A methionine in a loop of small ribosomal subunit protein uS8, followed in the chain by two glycines, marked the site addressed by this antibody Fv. Around it lay strands and loops in which hydrophobic side chains mingled with lysines, arginines and a glutamate.

The target sequence was: MSMQDPIADMLTRIRNGQAANKVAINMPSSKLKVAIANVLAAEGYIESVKVLEGAKPELEITLKYFQGKPVVESIQRVSRPGLRIYKRKDELPKVMGGLGVAVISTSKGVMTDRAARQAGLGGEIICYVA

The starting design was: VH: QVQLVQSGAEVKKPGASVKVSCKAFGYTFTKYAIHWVRQAPGQGLEWVGWINPKNGNTRYAQKFQGRVTMTRDTSISTAYMELSRLRSDDTAVYYCARLYPSLGFGIASWGQGTMVTVSS VL: DIQMTQSPSSVSASVGDRVTIACQASQYINELLNWYQQRPGKAPQLLIYAASTLLSGVPSRFSGSGSGTDFTLTINSLQPEDFATYYCQQSFDDIYTFGGGTKLEIK

A model of the two together, with the target as the first chain:
Amino acid sequence: MSMQDPIADMLTRIRNGQAANKVAINMPSSKLKVAIANVLAAEGYIESVKVLEGAKPELEITLKYFQGKPVVESIQRVSRPGLRIYKRKDELPKVMGGLGVAVISTSKGVMTDRAARQAGLGGEIICYVA
Amino acid sequence: QVQLVQSGAEVKKPGASVKVSCKAFGYTFTKYAIHWVRQAPGQGLEWVGWINPKNGNTRYAQKFQGRVTMTRDTSISTAYMELSRLRSDDTAVYYCARLYPSLGFGIASWGQGTMVTVSS
Amino acid sequence: DIQMTQSPSSVSASVGDRVTIACQASQYINELLNWYQQRPGKAPQLLIYAASTLLSGVPSRFSGSGSGTDFTLTINSLQPEDFATYYCQQSFDDIYTFGGGTKLEIK
């Protein structure tokens, strides 16, 4: 995973942390990472999000498990810096027919595909989560 | 172990309807989508649609819009596909399969298939 | 809908040969491309997902590659059980589409 795509790195750290049964993971903080993490927490995919202040702020994600298994079964990068994927409100994909979510970056912030549709917004598809 | 068991073969006349069932075992039925795929004799795979078994939402391939209805009964962990106004070119094996998010959102654990024959 | 075009539609090969099958998407699908193997009279089986990841139990002679719109499935050193039909399928959109299939026949 290239550090030229910090979001792909974030998603990989989540996958790897869950595979290793870690309680929490850390990474360099950014506004976009925090926004994505907040969506994941609100949707119940991760337990909590915390920004650790200091000279180089860190993002701490507390991972979520149910009956010993990771709650996140799949988290996949869709857009990448060299090829951004934008969709109009009527073209936003449904993950597993709505059993999962697509994380969308819109003009009004980062949100789920469901929230974006309700707000009448399209945007960049960041990732699919299920 | 995940297993999908389908209803038996059907022979129908043109203009009739057929309803194929797909009973799920070995997992929480409402947690994963069920996809339907058909294959005419000697032909390739043709996606028909999916159903979200939790809320009943569906999506169909454009070719089947207006003729296919997918439903489910969560009390018996069973998905259904009904195809109406049958034509001879609807003769095919109809498969159900479960969506696996952990496998690239691929479909697997295919049912054994249900042969539907439409003959005049 | 995203169209998936496979080539060739059929290929004749001998045990031990190397075969490459191509799949092209009509638009960008990142790496959300799956490969299926179907033996005669059987249901399809998922072989490769996310363009290049082999399912557990799939022999290492199978490999997948590609991203964006162009993908390949390669089978090194064909075995008798590999003579089957292979399908690509995109999961980028919630309307799934399959390629037309590639029938691999024994020469």
């Amino acid at each position: 995973m290239s550090m030229q795509d910090p979001i792909a790195d974030m998603l990989t750290r989540i996958r790897n942390g869950q595979a290793a049964n870690k309680v929490a993971i850390n990474m360099p903080s950014s506004k976009l990472k925090v926004a994505i993490a907040n969506v994941l927490a609100a949707e119940g995919y991760i337990e909590s999000v915390k920004v650790l202040e200091g000279a180089k702020p860190e993002l701490e994600i507390t991972l979520k498990y149910f009956q010993g298994k990771p709650v996140v079964e799949s988290i996949q990068r869709v857009s990448r810096p060299g090829l951004r994927i934008y969709k109009r409100k009527d073209e936003l994909p449904k993950v597993m027919g709505g059993l999962g979510v697509a994380v969308i970056s819109t003009s009004k912030g980062v949100m789920t595909d469901r929230a974006a549709r309700q707000a009448g917004l399209g945007g960049e598809i960041i990732c699919y989560v299920a | 172990q995940v297993q999908l068991v389908q209803s038996g073969a059907e022979v129908k006349k043109p203009g009739a309807s057929v309803k194929v069932s797909c009973k799920a075992f070995g997992y929480t039925f409402t947690k994963y989508a069920i996809h339907w795929v058909r294959q005419a004799p000697g032909q390739g795979l043709e996606w028909v649609g999916w159903i979200n078994p939790k809320n009943g939402n569906t999506r169909y391939a454009q070719k089947f819009q207006g003729r296919v209805t997918m439903t489910r009964d969560t009390s018996i962990s069973t998905a259904y596909m009904e195809l109406s106004r049958l034509r001879s070119d609807d003769t095919a094996v109809y498969y159900c399969a479960r969506l696996y998010p952990s496998l690239g959102f691929g479909i697997a654990s295919w049912g054994q298939g249900t042969m539907v024959t439409v003959s005049s | 809908d995203i169209q998936m075009t496979q080539s060739p539609s059929s290929v004749s090969a001998s045990v031990g040969d190397r075969v490459t099958i191509a799949c092209q998407a009509s638009q960008y699908i990142n790496e959300l491309l799956n490969w299926y193997q179907q033996r005669p009279g059987k249901a399809p089986q998922l072989l490769i997902y996310a363009a290049s990841t082999l399912l557990s139990g799939v022999p290492s002679r199978f490999s997948g590659s590609g991203s964006g719109t162009d993908f390949t499935l390669t089978i090194n050193s064909l075995q008798p059980e590999d003579f089957a039909t292979y399908y690509c399928q995109q999961s980028f959109d919630d309307i799934y589409t399959f390629g037309g299939g590639t029938k691999l026949e024994i020469k």

All structures and outcomes described here were computed from models of the binding interface, and none was measured. Residues are numbered sequentially along each chain. Those of the antibody are labelled heavy or light, and all others belong to the target.

In the starting model, heavy L99, heavy P101 and heavy F105 of CDR-H3 gathered around the methionine, M96, while CDR-H2 lay against G97 and L99 of the target. The light chain covered a patch that included V78, R80, L83, I85 and Y128. Each trial was made on the best design so far, called the template, and compared with it.

The first trial, heavy P101→H in CDR-H3, was predicted to destabilize the complex severely. The proline had rested against E73, M96 and A130, with its backbone hydrogen-bonded to S74. The histidine variant could not be placed reliably on the target, so its contacts were unknown. Proline is compact and restricts the backbone, and a larger, polar ring probably disturbed both the fit and the shape of the loop.

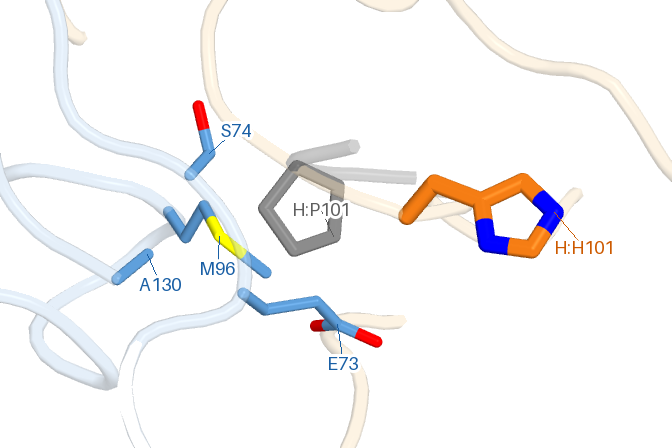
Heavy P101→H, with the old side chain in gray, the new one in orange, and target residues E73, S74, M96 and A130 in blue. Each close-up shows one of several predicted models, with close polar atoms joined by dashes; some don't hold up in repeat predictions, and the text doesn't count them.

In CDR-H2, heavy N52→Y was computed to be highly unfavorable. The asparagine had formed a hydrogen bond to the backbone of G97 and lain against G97 and L99 of the target. With tyrosine, no dependable binding arrangement emerged. Glycine leaves its backbone open to close approach, which may suit a short amide much better than a long aromatic side chain.

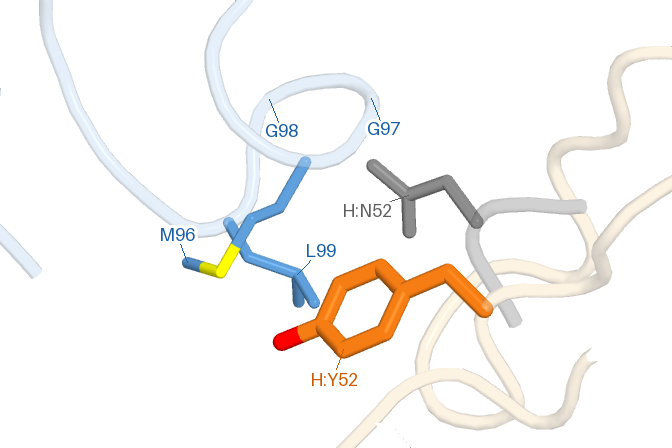
Heavy N52→Y beside the target loop from M96 to L99.

A large destabilization was predicted for heavy S102→I in CDR-H3. The serine had only grazed E73 and S74, and the variant had no trustworthy placement, so the contacts offered little explanation. One possibility is that a branched hydrocarbon was too bulky for this polar spot.

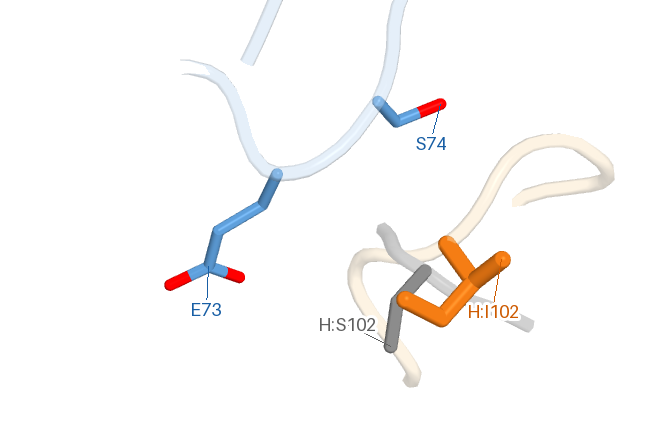
Heavy S102→I near target E73 and S74, with the variant laid onto the template's pose.

Light D94→E, in CDR-L3, was computed to be strongly unfavorable. The aspartate had leaned against K94, whereas the glutamate left the position of the antibody uncertain. Because the substitution preserved the negative charge, the added length and flexibility were the likelier cause, although no modelled contact showed how.

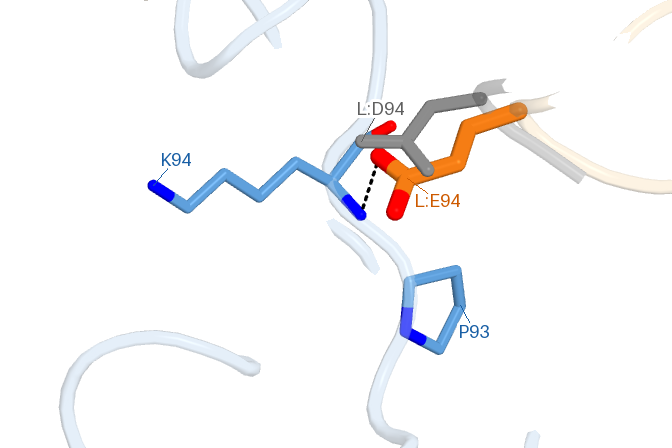
Light D94→E alongside target P93 and K94.

The substitution light L32→F in CDR-L1 was predicted to stabilize the complex. Leucine had touched Y128, and phenylalanine kept that contact while reaching Q76 and V78 as well. Its broad, flat ring apparently covered a stretch of surface that the smaller side chain could not span. This variant became the template.

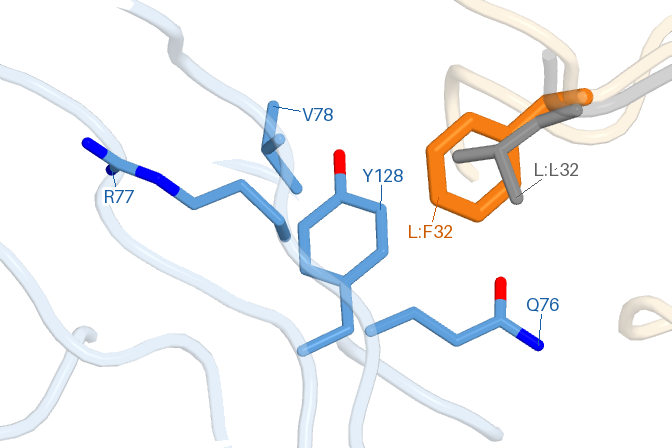
Light L32→F among target Q76, R77, V78 and Y128.

Heavy K31→R, in CDR-H1, left the predicted stability essentially unchanged. The lysine had paired with E73 in the starting model, but in the current template it only brushed E73, M96 and target L99. Arginine formed a salt bridge with E73. Ion pairs at a protein surface often repay little more than the cost of shedding water, which could explain the lack of benefit. The lysine was retained.

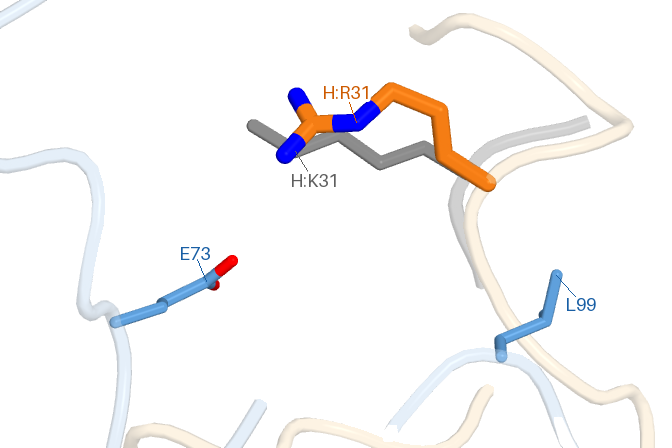
Heavy K31→R with target E73 and L99.

The next trial combined heavy P101→F with light F32→W, and the pair was computed to be very unfavorable. In the template, the proline had fitted against E73, M96 and A130, and the phenylalanine against Q76, V78 and Y128. The variant gave no credible model of the complex. Both substitutions added bulk, and although the earlier histidine result cast suspicion on the loss of proline, their effects could not be separated.

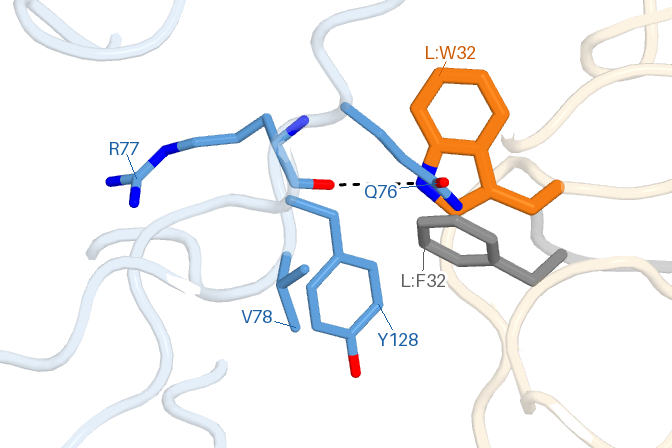
Light F32→W with target Q76, R77, V78 and Y128.

In CDR-L3, light F92→L was predicted to stabilize the complex greatly. Leucine gave up the ring's contact with V78 but kept the contact with I85 and the hydrogen bond from its own backbone to Y128. The wider changes were in CDR-L1. Light Q27 gained a hydrogen bond to K87, and light N30 exchanged its hydrogen bond to the backbone of R77 for one to the backbone of L83. Light N30 also came against I85, which light Y28 no longer touched. The smaller side chain may have allowed the neighboring loop to settle more comfortably on the target. The substitution was carried into the template.

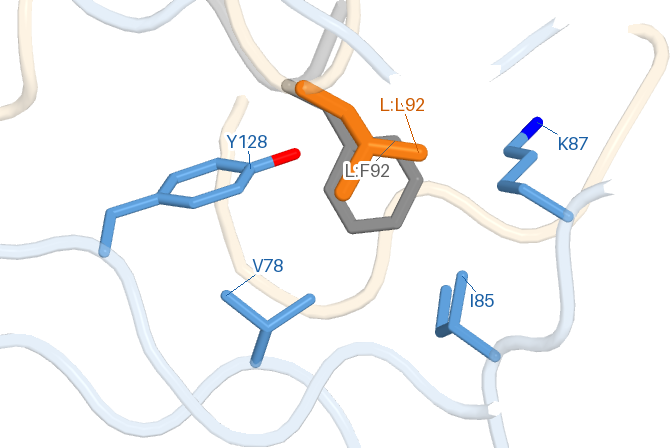
Light F92→L amid target V78, I85, K87 and Y128.

Heavy F105→Y in CDR-H3 was computed to be about neutral. Tyrosine preserved the ring's contacts with Q76, V95, Y128 and A130, lost the one with M96, and made no new hydrogen bond to the target. The site seemed to accept either aromatic ring without rewarding the hydroxyl, and the template kept phenylalanine.

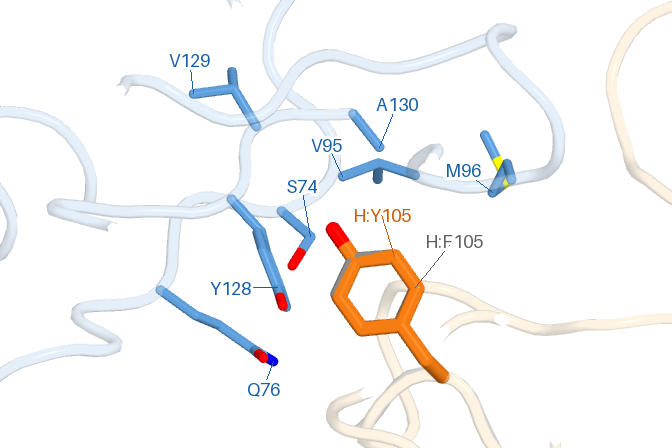
Heavy F105→Y with target residues including Q76, V95, M96, Y128 and A130.

With heavy S102→R, the complex was predicted to be far less stable. Serine's glancing approach to E73 and S74 gave way to a model too uncertain to interpret. A positive charge might have seemed a natural partner for E73, yet arginine, like isoleucine, was costly. Since the two share little except being larger than serine, a shortage of room was the simplest inference.

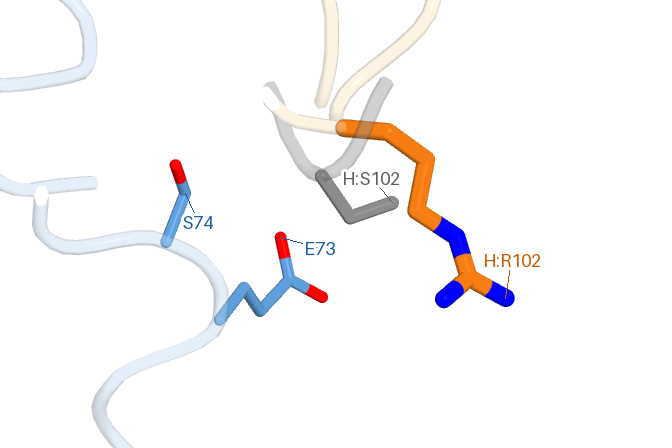
Heavy S102→R next to target E73 and S74.

Heavy N52→S and light E31→V, made together, were computed to be strongly unfavorable. Serine still touched G97 but lost the hydrogen bond to its backbone and the contact with target L99. In CDR-L1, the glutamate had formed a salt bridge with R80, whereas valine found no lasting partner. Elsewhere, heavy A33 and heavy F105 parted from M96, and heavy P101 from E73. Each substitution removed a polar interaction, and this trial alone could not divide the cost between them.

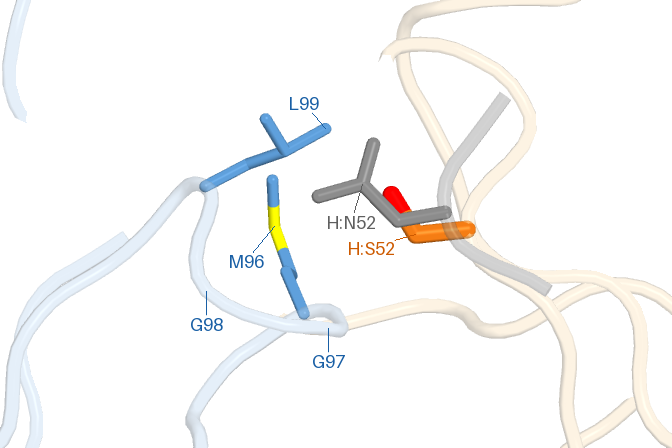
Heavy N52→S facing target M96, G97, G98 and L99.

Light F32→D was predicted to destabilize the complex sharply. The ring had covered Q76, V78 and Y128, and with aspartate the antibody could not be positioned with any certainty. A short carboxylate is costly to bury against valine and tyrosine. Together with the advantage of phenylalanine over leucine, this suggested a need for broad nonpolar surface here.

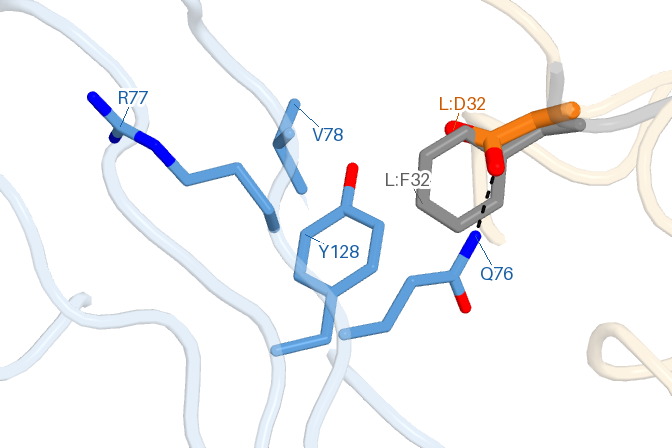
Light F32→D opposite target Q76, R77, V78 and Y128.

Nearby in CDR-L1, light N30→Y was computed to be unfavorable. The asparagine had hydrogen-bonded to the backbones of V78 and L83 while resting on L83 and I85. Tyrosine kept the bond to L83 and lay against V78, R80 and I85, but lost the bond to V78. The hydrogen bonds from light Q27 to K87 and from light D94 to the backbone of K94 also disappeared, as did the contact of heavy F105 with M96. Making room for the ring may have shifted the antibody enough to loosen distant parts of the interface.

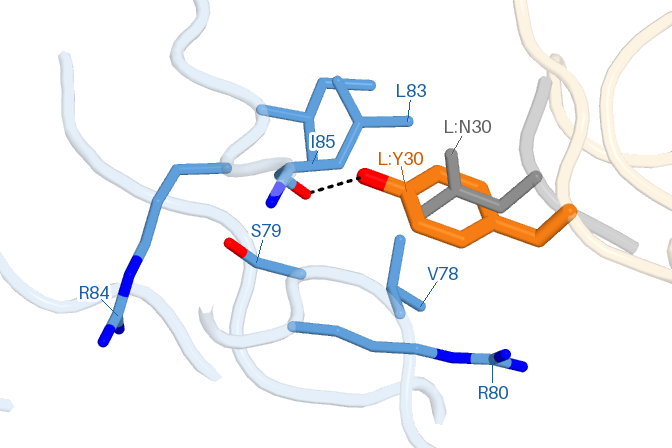
Light N30→Y with target residues including V78, R80, L83 and I85.

Made on its own, heavy N52→S brought a large predicted destabilization. Serine again stayed against G97 without bonding to its backbone or reaching target L99. Heavy A33 and heavy F105 again lost M96, and heavy P101 lost E73, while a salt bridge gained between heavy K31 and E73 did not compensate. This substitution was therefore sufficient for a loss like that of the earlier pair, and the cost of light E31→V remained unknown.

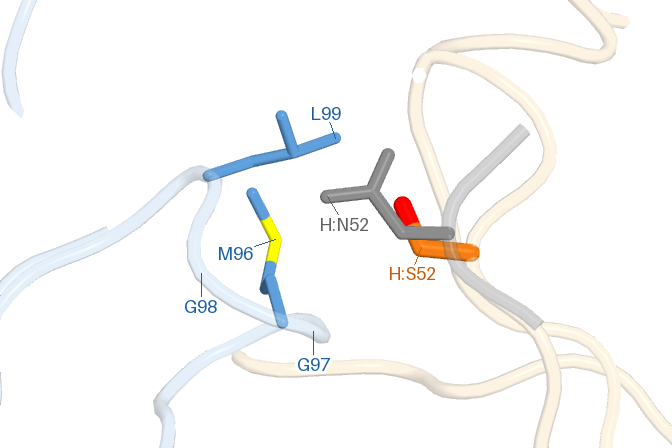
Heavy N52→S at the target segment from M96 to L99.

At the same position, heavy N52→P was computed to be highly unfavorable. Proline touched G97 but, having no hydrogen-bond donor, could not replace the amide, and it did not reach target L99. Heavy W50 traded its contact with K94 for one with M96, from which heavy A33 and heavy F105 withdrew. With tyrosine, serine and proline all disfavored, this position appeared to need both the length and the polar group of asparagine.

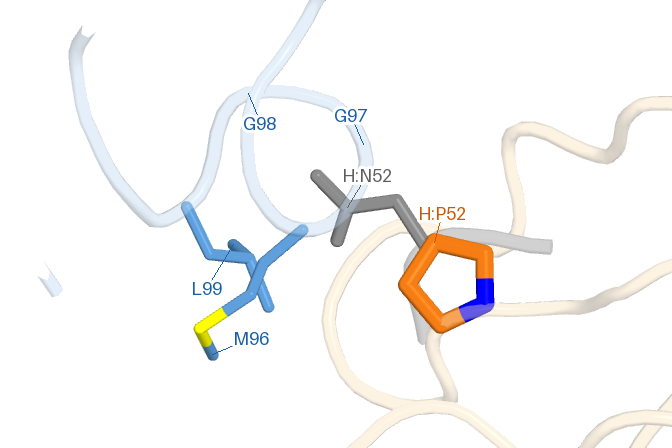
Heavy N52→P against target M96, G97, G98 and L99.

Heavy N57→D in CDR-H2 was paired with heavy L99→V in CDR-H3, and together they were predicted to stabilize the complex. The asparagine had scarcely reached K94, whereas aspartate, similar in shape but negatively charged, formed a salt bridge with it. Valine maintained the contact that leucine had made with M96. The new ion pair was a plausible contributor, but so was an altered fit around the methionine, and neither substitution was tested alone. Both were kept.

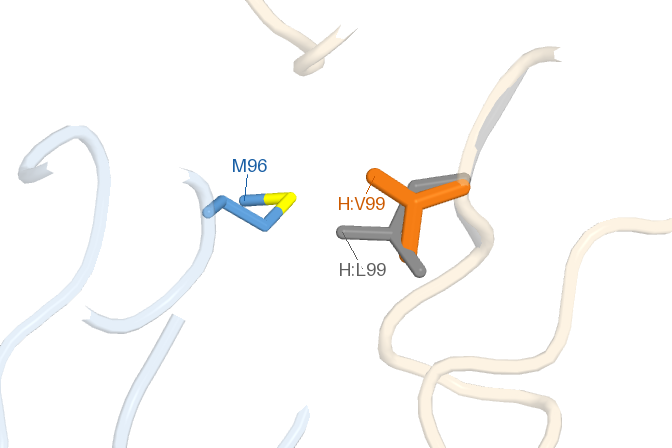
Heavy L99→V beside target M96.

The resulting design was the best of the series and was computed to be far more favorable than the start. It carried light L32→F, light F92→L, heavy N57→D and heavy L99→V, and its interface was predicted with confidence.

Its sequence was: VH: QVQLVQSGAEVKKPGASVKVSCKAFGYTFTKYAIHWVRQAPGQGLEWVGWINPKNGDTRYAQKFQGRVTMTRDTSISTAYMELSRLRSDDTAVYYCARVYPSLGFGIASWGQGTMVTVSS VL: DIQMTQSPSSVSASVGDRVTIACQASQYINEFLNWYQQRPGKAPQLLIYAASTLLSGVPSRFSGSGSGTDFTLTINSLQPEDFATYYCQQSLDDIYTFGGGTKLEIK

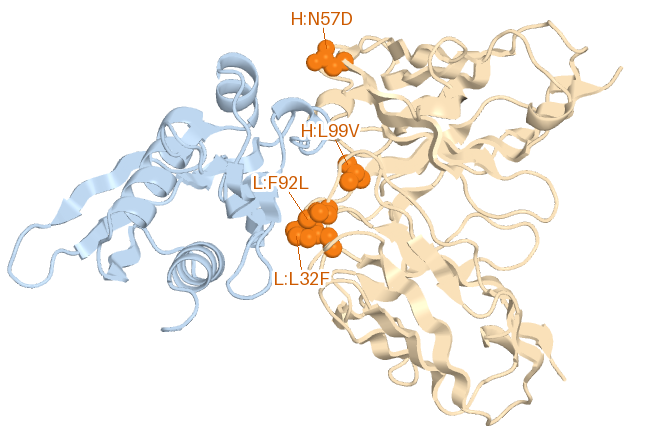
The whole final complex, with the target in pale blue, the antibody in pale orange, and side chains that differ from the start as orange spheres.

For this target, the predictions favored a close, largely nonpolar enclosure of M96, built from heavy Y32, heavy A33, heavy V99, heavy P101 and an aromatic ring at heavy position 105, where phenylalanine and tyrosine served about equally. They also favored phenylalanine at light position 32 to span Q76, V78 and Y128, with leucine in preference to phenylalanine at light position 92. Exposed target backbone was best met by short amides, heavy N52 at G97 and light N30 at V78 and L83. In the preferred design, the basic residues had acidic or polar partners: heavy D57 for K94, light E31 for R80 and light Q27 for K87.

The predictions argued against replacing heavy P101 or either backbone-binding asparagine, enlarging heavy S102, lengthening light D94, or placing an acid at light position 32. Added bulk was favored only where it extended the packing against V78 and Y128, and a new salt bridge to E73 was not in itself enough to improve the computed stability.